Student: The target is a DUF1697 domain-containing protein from a Pyrinomonadaceae bacterium.

Target sequence: MSKSTKTLERKVESLLQETFGYRVATFIRSTSEVANIAEYKPFDDSELDADGNVLYIAFTADEPSTESKRMLLTFITEVDDFKVYGREVYWLSRKNISESKFSGAQLERILRMPATIRNANTVKRIAFKYALFADKNTSH

Starting nanobody: QVQLQESGGGLVQPGGSLRLSCAASGTDSEIYAMGWYRQAPGKERELVASIAYNGYKKYAESVEGRFTISRDNVKNTLYLQMNSLKPEDTAMYYCRDELYDSWGQGTQVTVSS

This is the structural model for those sequences.
């Protein structure tokens, strides 16, 4: 399980480097890190479960600088909200209110580093898959 | 670095009012994004109100129309005016600075007849 997980990560890293030409380190997370990321609640359940709200998780190689965090917080509006924790940026888009004027490209410019952005539901599915493997492996 | 100190909690009857304050101090105490959170016994901590850098305010549905968040950028102080208090508002109230992920120690609000 851990060996096949590392192999998958390396394949994703290679594909990203070939396809986009930027650092693939933004995808390296351990199985325990992914589980923690999936469990973290940057916003209340009422926000996360609301119709039209979408949570994105941006993965970066390093923790954003304080200057980047400061700049990011100035982009909080009624539509787009942000929390930074560790090496992840949590972007809540409240699309029922209006169209978002924020983008992944704008996020990368603020952070001054590449980021891979995934819907949080995708991350939760990955973490659930790892949890099933961990349960089977931790019995010994 | 920021230190947060809440005050203004207490015991009130239903329908009463309280005003919470959160004084921010330290070398980097300018308010960028802050909020009030609360935690009742046996419940998870939840957002009550937040204020963004541009002044946008957001409230939990349970308190909208009754609570008002505000800030004084000269004093680096965040406020929560709580009107029409209900027993369900009983909780420990915390302020949080989102830039530094800093929390105060909390102030207790108890609403009972």
């Amino acid at each position: 399980m851990s060996k096949s997980t590392k192999t998958l990560e390396r394949k994703v890293e290679s594909l990203l480097q070939e396809t986009f030409g930027y650092r693939v380190a933004t995808f390296i997370r351990s199985t325990s890190e992914v589980a923690n990321i999936a469990e973290y609640k940057p916003f209340d359940d009422s926000e996360l479960d609301a119709d039209g709200n979408v949570l994105y998780i941006a993965f970066t190689a390093d923790e954003p600088s304080t200057e980047s965090k400061r700049m990011l917080l100035t982009f909080i509006t009624e539509v787009d909200d942000f929390k930074v924790y560790g090496r992840e940026v949590y972007w809540l888009s409240r699309k029922n209110i209006s169209e978002s004027k924020f983008s992944g490209a704008q996020l990368e410019r603020i952070l001054r580093m590449p980021a891979t952005i995934r819907n949080a539901n995708t991350v939760k599915r990955i973490a659930f898959k790892y949890a099933l493997f961990a349960d089977k492996n931790t019995s010994h | 670095q920021v230190q947060l100190q809440e005050s203004g909690g207490g015991l009130v009857q239903p329908g009463g009012s309280l005003r919470l304050s959160c004084a921010a101090s330290g070398t980097d105490s300018e308010i960028y994004a802050m909020g009030w959170y609360r935690q009742a016994p046996g419940k998870e901590r939840e957002l009550v109100a937040s204020i963004a850098y541009n002044g946008y305010k957001k409230y939990a549905e349970s308190v909208e129309g009754r609570f008002t968040i505000s800030r004084d950028n000269v004093k680096n102080t965040l406020y929560l005016q709580m009107n029409s208090l209900k027993p369900e508002d009983t909780a420990m109230y915390y302020c949080r600075d989102e830039l530094y992920d800093s929390w105060g120690q909390g102030t207790q609000v108890t609403v009972s007849s």

Tutor: The structures and binding effects here are model predictions, so experiments might show something different.

Student: The first step is Glu98→Asp in the binder's CDR3, numbering sequentially along each chain. Glu98 lies against the target's Lys83 and forms a salt bridge with it. What outcome would you anticipate?

Tutor: A large predicted improvement, so this becomes the working design. Asp98 keeps the bridge and also touches the target's Leu73, while the binder's Tyr100 gains contact with Thr66. The shorter acid probably lets the loop sit closer while holding the same charge pair.

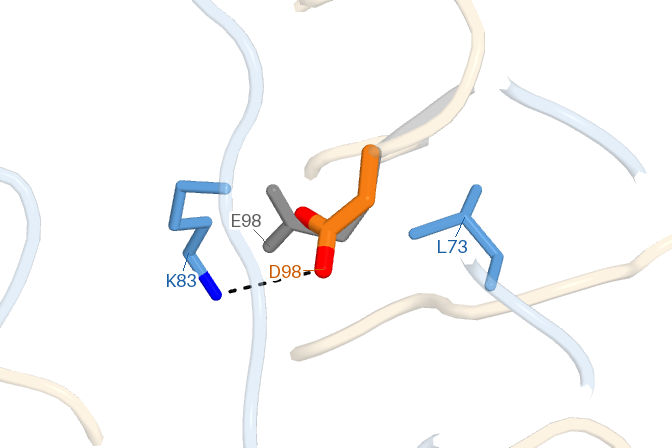
Glu98→Asp beside the target's Leu73 and Lys83, with the old side chain gray, the new one orange and target residues blue. The close-ups each come from a single predicted structure, whose polar contacts are dashed; a bond that most other predictions lack is treated as absent in the text.

Student: In CDR2, Tyr56 rests on the target's loop residues Thr77 and Glu78. Does binding survive Tyr56→Leu intact?

Tutor: No, it is predicted to weaken, so Tyr56 stays. Leucine reaches both residues, and the binder's Asn54 gains a hydrogen bond to the backbone of the target's Ile76. Still, a flat ring may cover this loop better than a branched side chain.

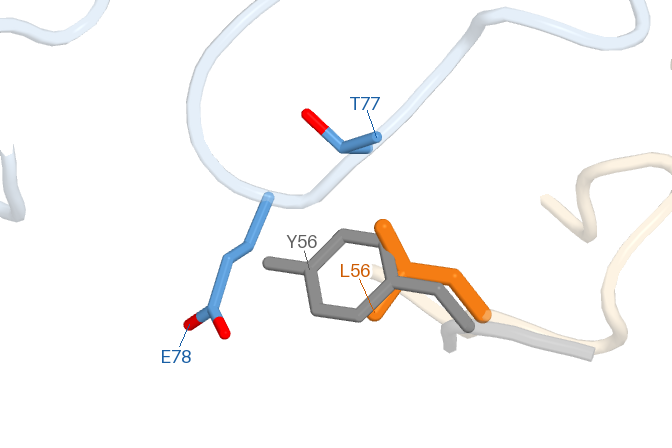
Tyr56→Leu with the target's Thr77 and Glu78.

Student: Tyr32 in CDR1 lies along a target helix, touching Arg70, Leu73 and Thr74. Following Tyr32→Val, how does the binder compare with the working design?

Tutor: It is expected to bind comparably, and the change is not kept. Val32 touches only Leu73. The binder's Asp28 loses its salt bridge to Arg70 and Asp98 loses contact with Leu73, but its Arg96 is no longer near the target's positive Lys83. That relief may offset the losses.

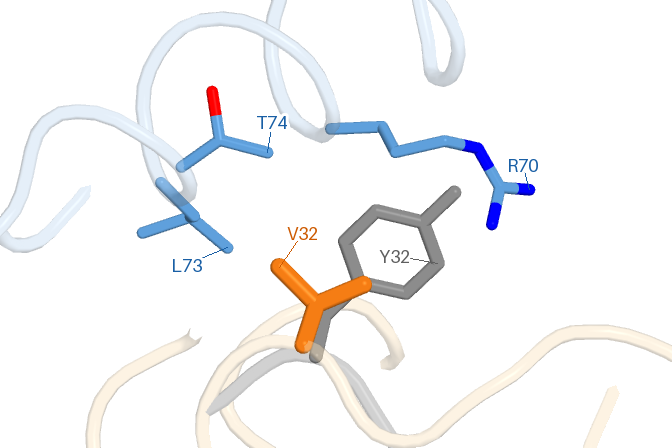
Tyr32→Val with the target's Arg70, Leu73 and Thr74.

Student: Tyr53 in CDR2 sits against the target's Thr74. What would you expect from Tyr53→Glu?

Tutor: A steep predicted decline, so Tyr53 remains. The variant has no reliable placement on the target, leaving no new contacts to describe. A carboxylate is costly to take out of water and is probably a poor substitute for a ring covering the uncharged threonine.

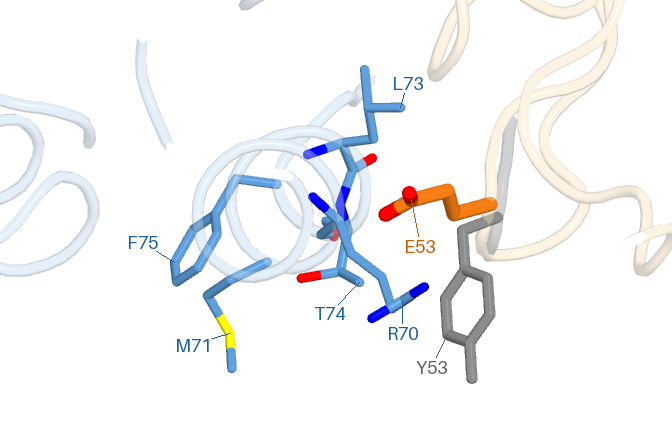
Tyr53→Glu laid onto the earlier design's pose, near the target's Arg70, Met71, Leu73, Thr74 and Phe75.

Student: The binder's Asp98 touches the target's Leu73 and pairs with Lys83. Does binding hold up under Asp98→Met?

Tutor: No, predicted binding falls sharply, and we keep the aspartate. The modelled complex no longer has a trustworthy arrangement. Methionine might suit a leucine neighbor, but it cannot form a salt bridge, which suggests that charge matters more here than hydrophobic surface.

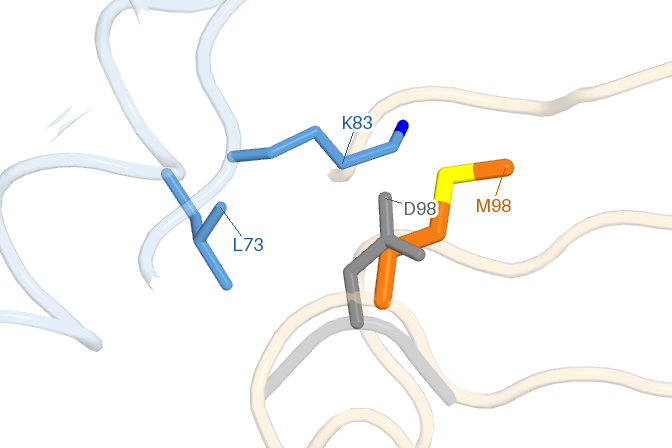
Asp98→Met superimposed on the earlier design's pose, with the target's Leu73 and Lys83.

Student: Tyr32→Phe removes just the hydroxyl from the binder's ring over the target's Arg70, Leu73 and Thr74. How does that compare with the working design?

Tutor: It is computed to bind worse and is set aside. Phenylalanine touches the same residues, so the contacts don't explain the loss. Nor can the hydroxyl be called essential, since valine does about as well as tyrosine without one.

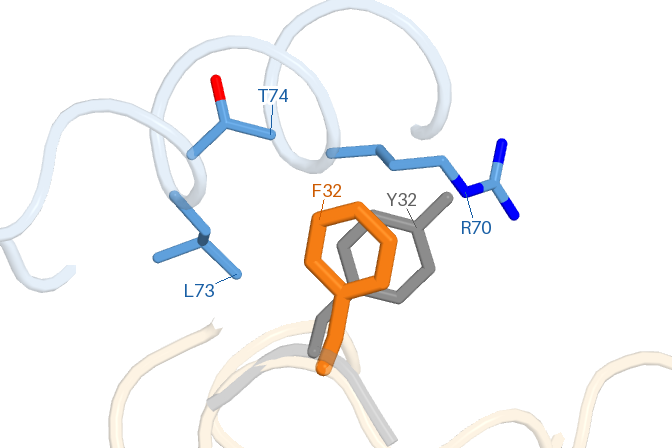
Tyr32→Phe against the target's Arg70, Leu73 and Thr74.

Student: Arg96 in CDR3 sits close to the target's Lys83, positive beside positive. If you tried Arg96→Lys, what would you anticipate?

Tutor: An improvement in predicted binding, and Lys96 joins Asp98 in the working design. The like charges remain close, so the contacts offer no clear reason. Perhaps lysine's smaller tip is easier to accommodate than arginine's broad guanidinium group.

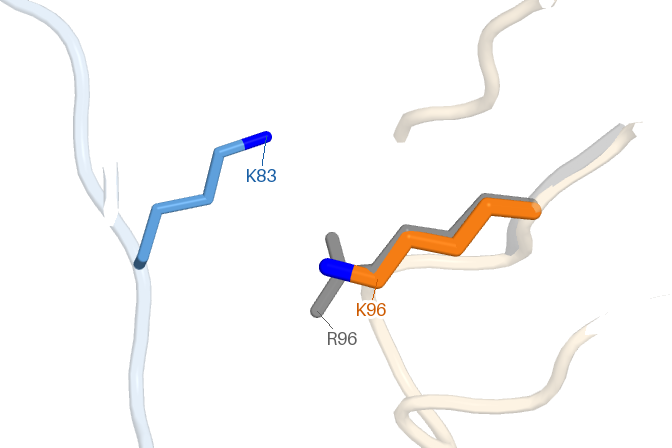
Arg96→Lys near the target's Lys83.

Student: Tyr100 in CDR3 leans on the target's Thr66. Does binding come through Tyr100→Arg intact?

Tutor: No, it is predicted to weaken greatly, so Tyr100 stays. How this variant would dock is uncertain. The target helix carrying Thr66 also bears Lys69 and Arg70, so the change plausibly both removes useful ring packing and brings positive charge to a positive surface.

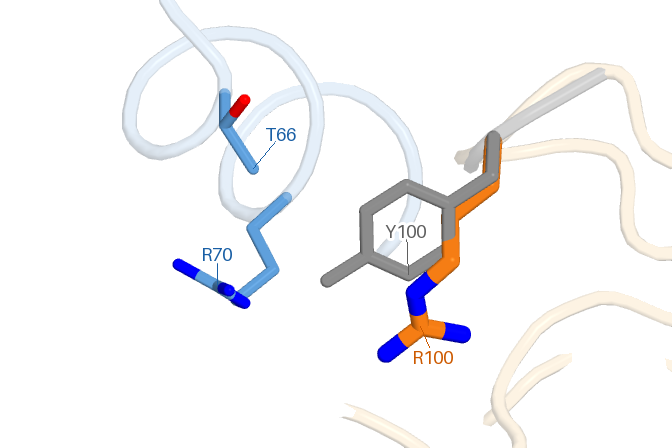
Tyr100→Arg overlaid on the earlier design's pose, with the target's Thr66 and Arg70.

Student: With Tyr32→Asn, a small amide replaces the binder's ring on the target's Arg70, Leu73 and Thr74. Where does that stand against the working design?

Tutor: Far below it in predicted binding, so the change is dropped. Asn32 makes no lasting contact, the binder shifts position, and its Ala33 comes away from Leu73. A polar amide seems ill suited to the hydrophobic patch around that leucine.

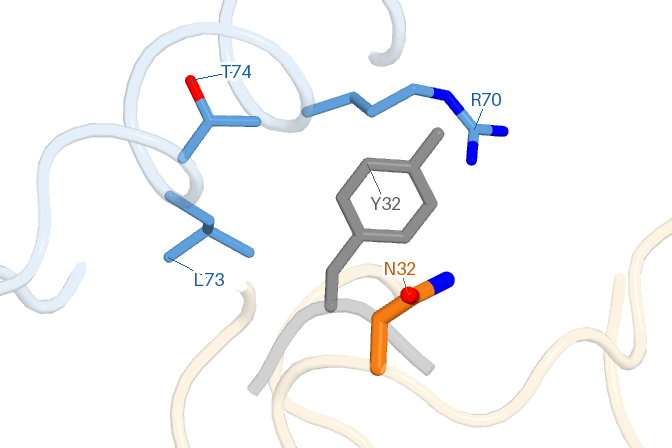
Tyr32→Asn with the target's Arg70, Leu73 and Thr74.

Student: In the working design, Asp98 lies against the target's Lys83 and bridges to it. What outcome do you foresee for Asp98→Tyr?

Tutor: A large decline in the prediction, with no dependable binding geometry, and Asp98 is retained. Like methionine, tyrosine gives up the negative charge. Its bulk may also be hard to fit where a short acid serves well.

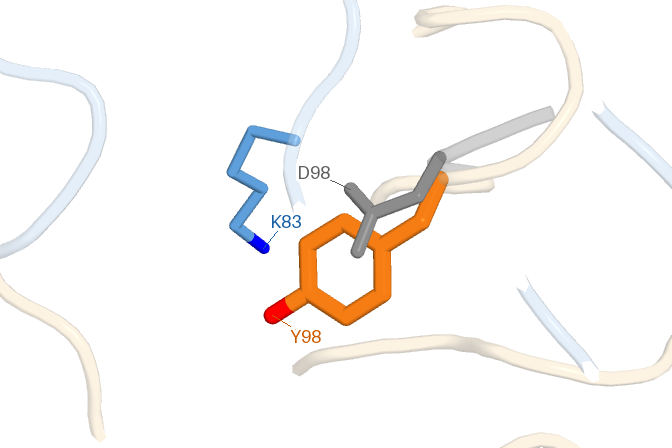
Asp98→Tyr placed on the earlier design's pose, beside the target's Lys83.

Student: Tyr32→Ala leaves only a methyl group where the binder's ring meets the target's Arg70, Leu73 and Thr74. Does binding survive that?

Tutor: Not intact: it is predicted to weaken, so Tyr32 stays. Alanine has no consistent contact with the target and is probably too short to reach Leu73 as valine does. The loss is milder than with asparagine, hinting that a misplaced polar group costs more than a gap.

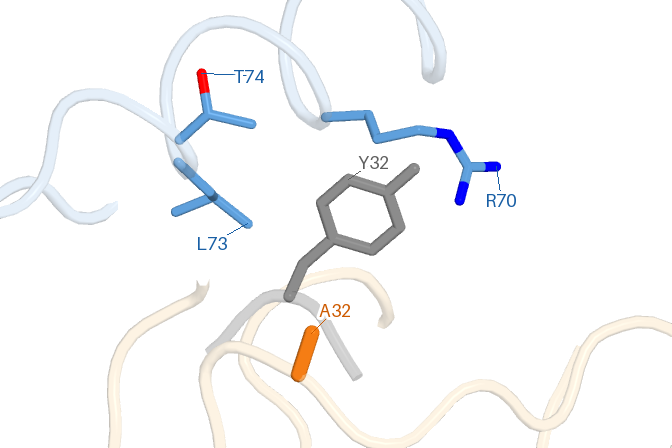
Tyr32→Ala facing the target's Arg70, Leu73 and Thr74.

Student: Ala52 in CDR2 nestles against the target's Ile76. After Ala52→Arg, how does the binder compare with the working design?

Tutor: It is expected to bind worse, and Ala52 remains. Arginine keeps the Ile76 contact and forms a salt bridge with the target's Asp81, but also approaches the positive Lys83. The binder's Asn54 gains a hydrogen bond to Ile76's backbone, while its Lys58 stops resting on Arg94. Repulsion and lost packing may outweigh the new bonds.

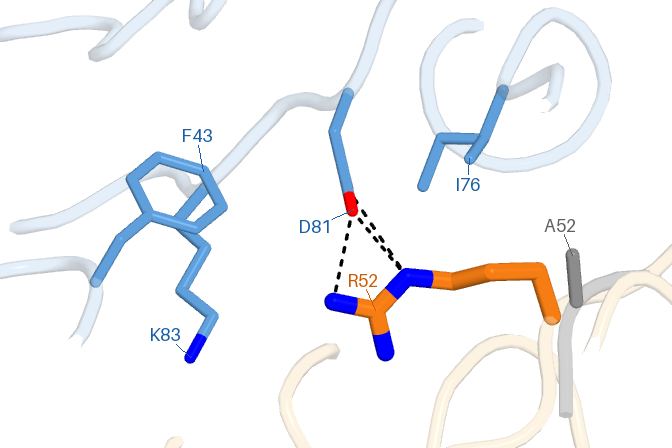
Ala52→Arg among the target's Phe43, Ile76, Asp81 and Lys83.

Student: Asp101 in CDR3 only grazes the target's Tyr85. What would you anticipate from Asp101→Asn?

Tutor: A predicted gain, and Asn101 enters the working design alongside Lys96 and Asp98. It forms a hydrogen bond to the backbone of Val84, in a target strand. Asparagine is about the size of aspartate, but its amide can donate a hydrogen bond to a backbone carbonyl, which a carboxylate cannot. That likely accounts for the gain.

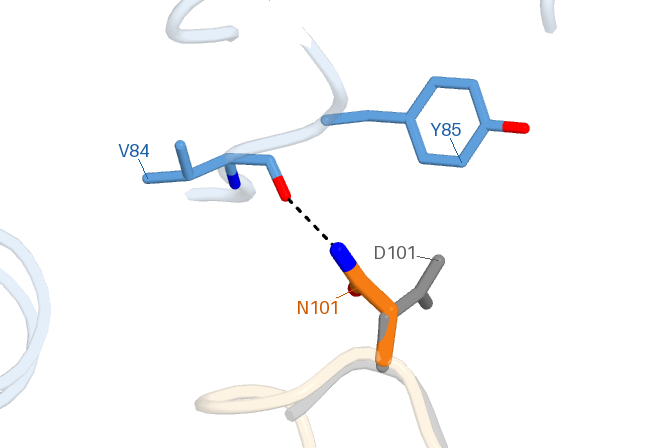
Asp101→Asn with the target's Val84 and Tyr85.

Student: The binder's Tyr56 covers the target's Thr77 and Glu78. Is binding preserved with Tyr56→Asn?

Tutor: No, the prediction is much weaker, with no credible pose for the complex, so we keep Tyr56. Tyrosine does best here, leucine worse and asparagine far worse. That order suggests this loop favors a broad packing surface over a small polar group.

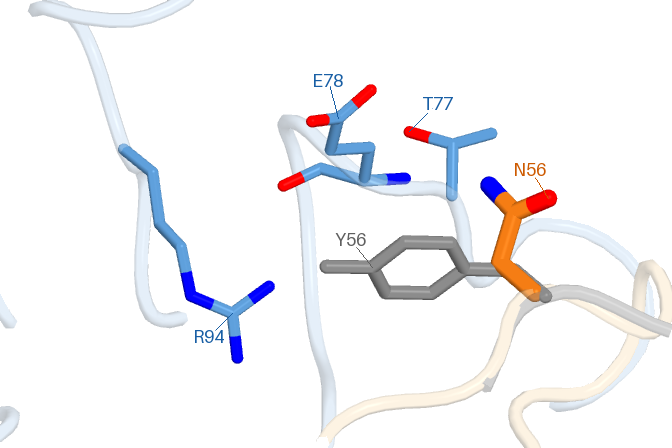
Tyr56→Asn laid onto the earlier design's pose, with the target's Thr77, Glu78 and Arg94.

Student: Asp98→Gln puts a neutral amide in place of the binder's acid that contacts and pairs with the target's Lys83. How does it measure up to the working design?

Tutor: Its predicted binding is worse, so Asp98 stays. Glutamine touches Leu73 and Lys83 without a salt bridge. The binder's Tyr37 gains a hydrogen bond to Lys83, its Ala33 loses Leu73, and its Glu44 is no longer near the target's like-charged Asp45. Every neutral residue tried at 98 falls short of aspartate, which points to the charge, though a polar one appears to do less harm.

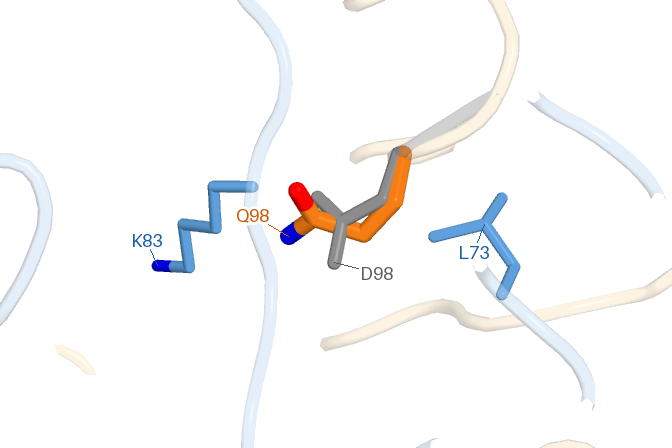
Asp98→Gln beside the target's Leu73 and Lys83.

Student: Suppose we make Tyr32→Gln, where the binder's tyrosine spans the target's Arg70, Leu73 and Thr74. What would you expect?

Tutor: A large drop in predicted binding, so it is not carried forward. Gln32 merely brushes Arg70, though the binder's Asn54 picks up a hydrogen bond to the target's Ile76 backbone. Both amides at 32 leave Leu73 untouched and fare worse than any nonpolar replacement tried, so polarity without packing seems to be the trouble.

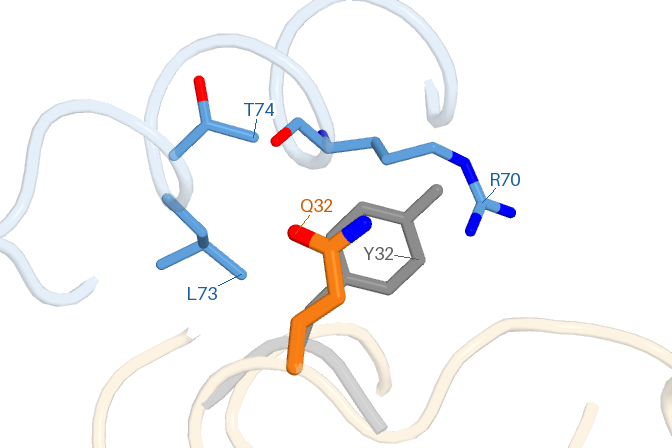
Tyr32→Gln with the target's Arg70, Leu73 and Thr74.

Student: Lys58 in CDR2 lies against the target's Glu47 and Arg94, forming a salt bridge with the first and sharing a charge with the second. Does binding withstand Lys58→Tyr?

Tutor: No, it is predicted to weaken severely, and Lys58 is kept. The variant's position on the target cannot be pinned down. The bridge to Glu47 is probably worth more than any relief from removing a positive charge beside Arg94.

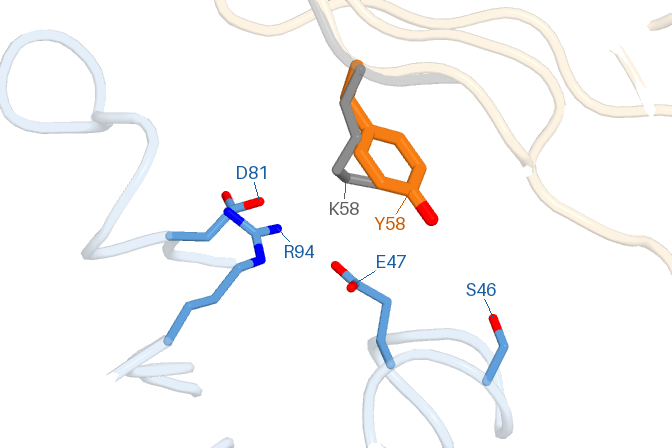
Lys58→Tyr superimposed on the earlier design's pose, with the target's Ser46, Glu47, Asp81 and Arg94.

Student: Leu99 in CDR3 tucks against the target's Thr66, Lys69, Arg70 and Leu73. Following Leu99→Arg, how does the binder compare with the working design?

Tutor: It is predicted to bind far worse, without a convincing docked structure, so Leu99 stays. Leucine can nest against Leu73 and the hydrocarbon stems of Lys69 and Arg70. Arginine would likely spoil that fit and be repelled by their charged tips.

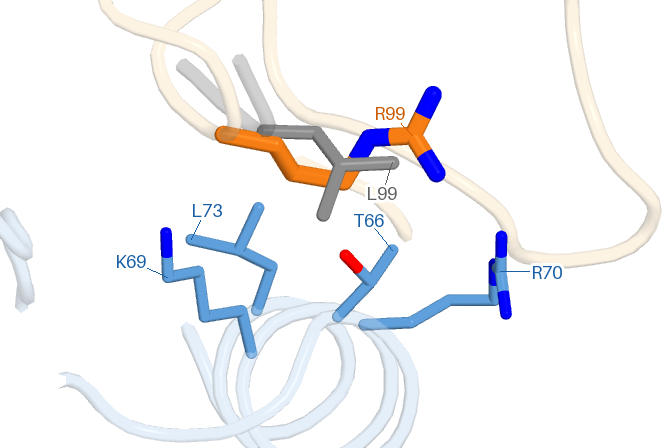
Leu99→Arg overlaid on the earlier design's pose, with the target's Thr66, Lys69, Arg70 and Leu73.

Student: Which design is best overall?

Tutor: The one carrying Arg96→Lys/Glu98→Asp/Asp101→Asn, all in CDR3. It is predicted to bind far better than the starting nanobody, and its interface is modelled with confidence.

Final sequence: QVQLQESGGGLVQPGGSLRLSCAASGTDSEIYAMGWYRQAPGKERELVASIAYNGYKKYAESVEGRFTISRDNVKNTLYLQMNSLKPEDTAMYYCKDDLYNSWGQGTQVTVSS

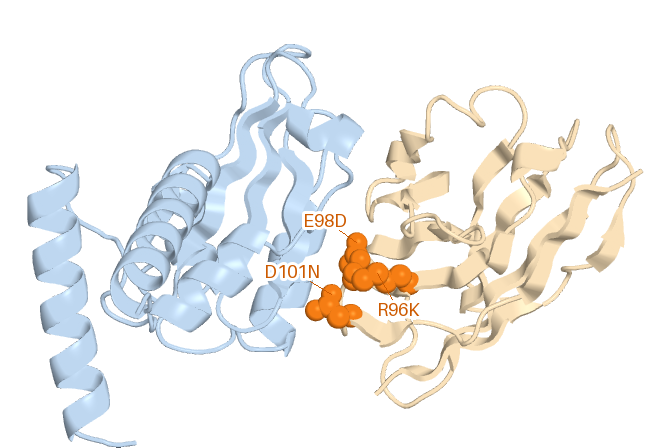
The whole final complex, with the target pale blue, the binder pale orange and the side chains that differ from the start as orange spheres.

Student: So what does this target want from a binder?

Tutor: The predictions favor hydrophobic and aromatic cover for the target's helix from Thr66 to Thr74, supplied by the binder's Leu99, Tyr100, Tyr53 and Tyr32. Valine is a comparable option at 32, though phenylalanine is not. On the neighboring target loop, they favor a small Ala52 against Ile76 and the ring of Tyr56 over Thr77 and Glu78.

They also favor precisely placed polar groups: a short acid at binder position 98 for the target's Lys83, lysine at 58 for Glu47, and asparagine at 101 for the backbone of Val84. At 96, lysine is preferred to arginine.

They disfavor arginine at binder positions 52, 99 and 100, near the target's positive residues, as well as amides at 32 or 56, an acid at 53, and giving up the salt bridge at 58 or 98. In these models, a new bond does not by itself make a better binder if the surrounding fit suffers.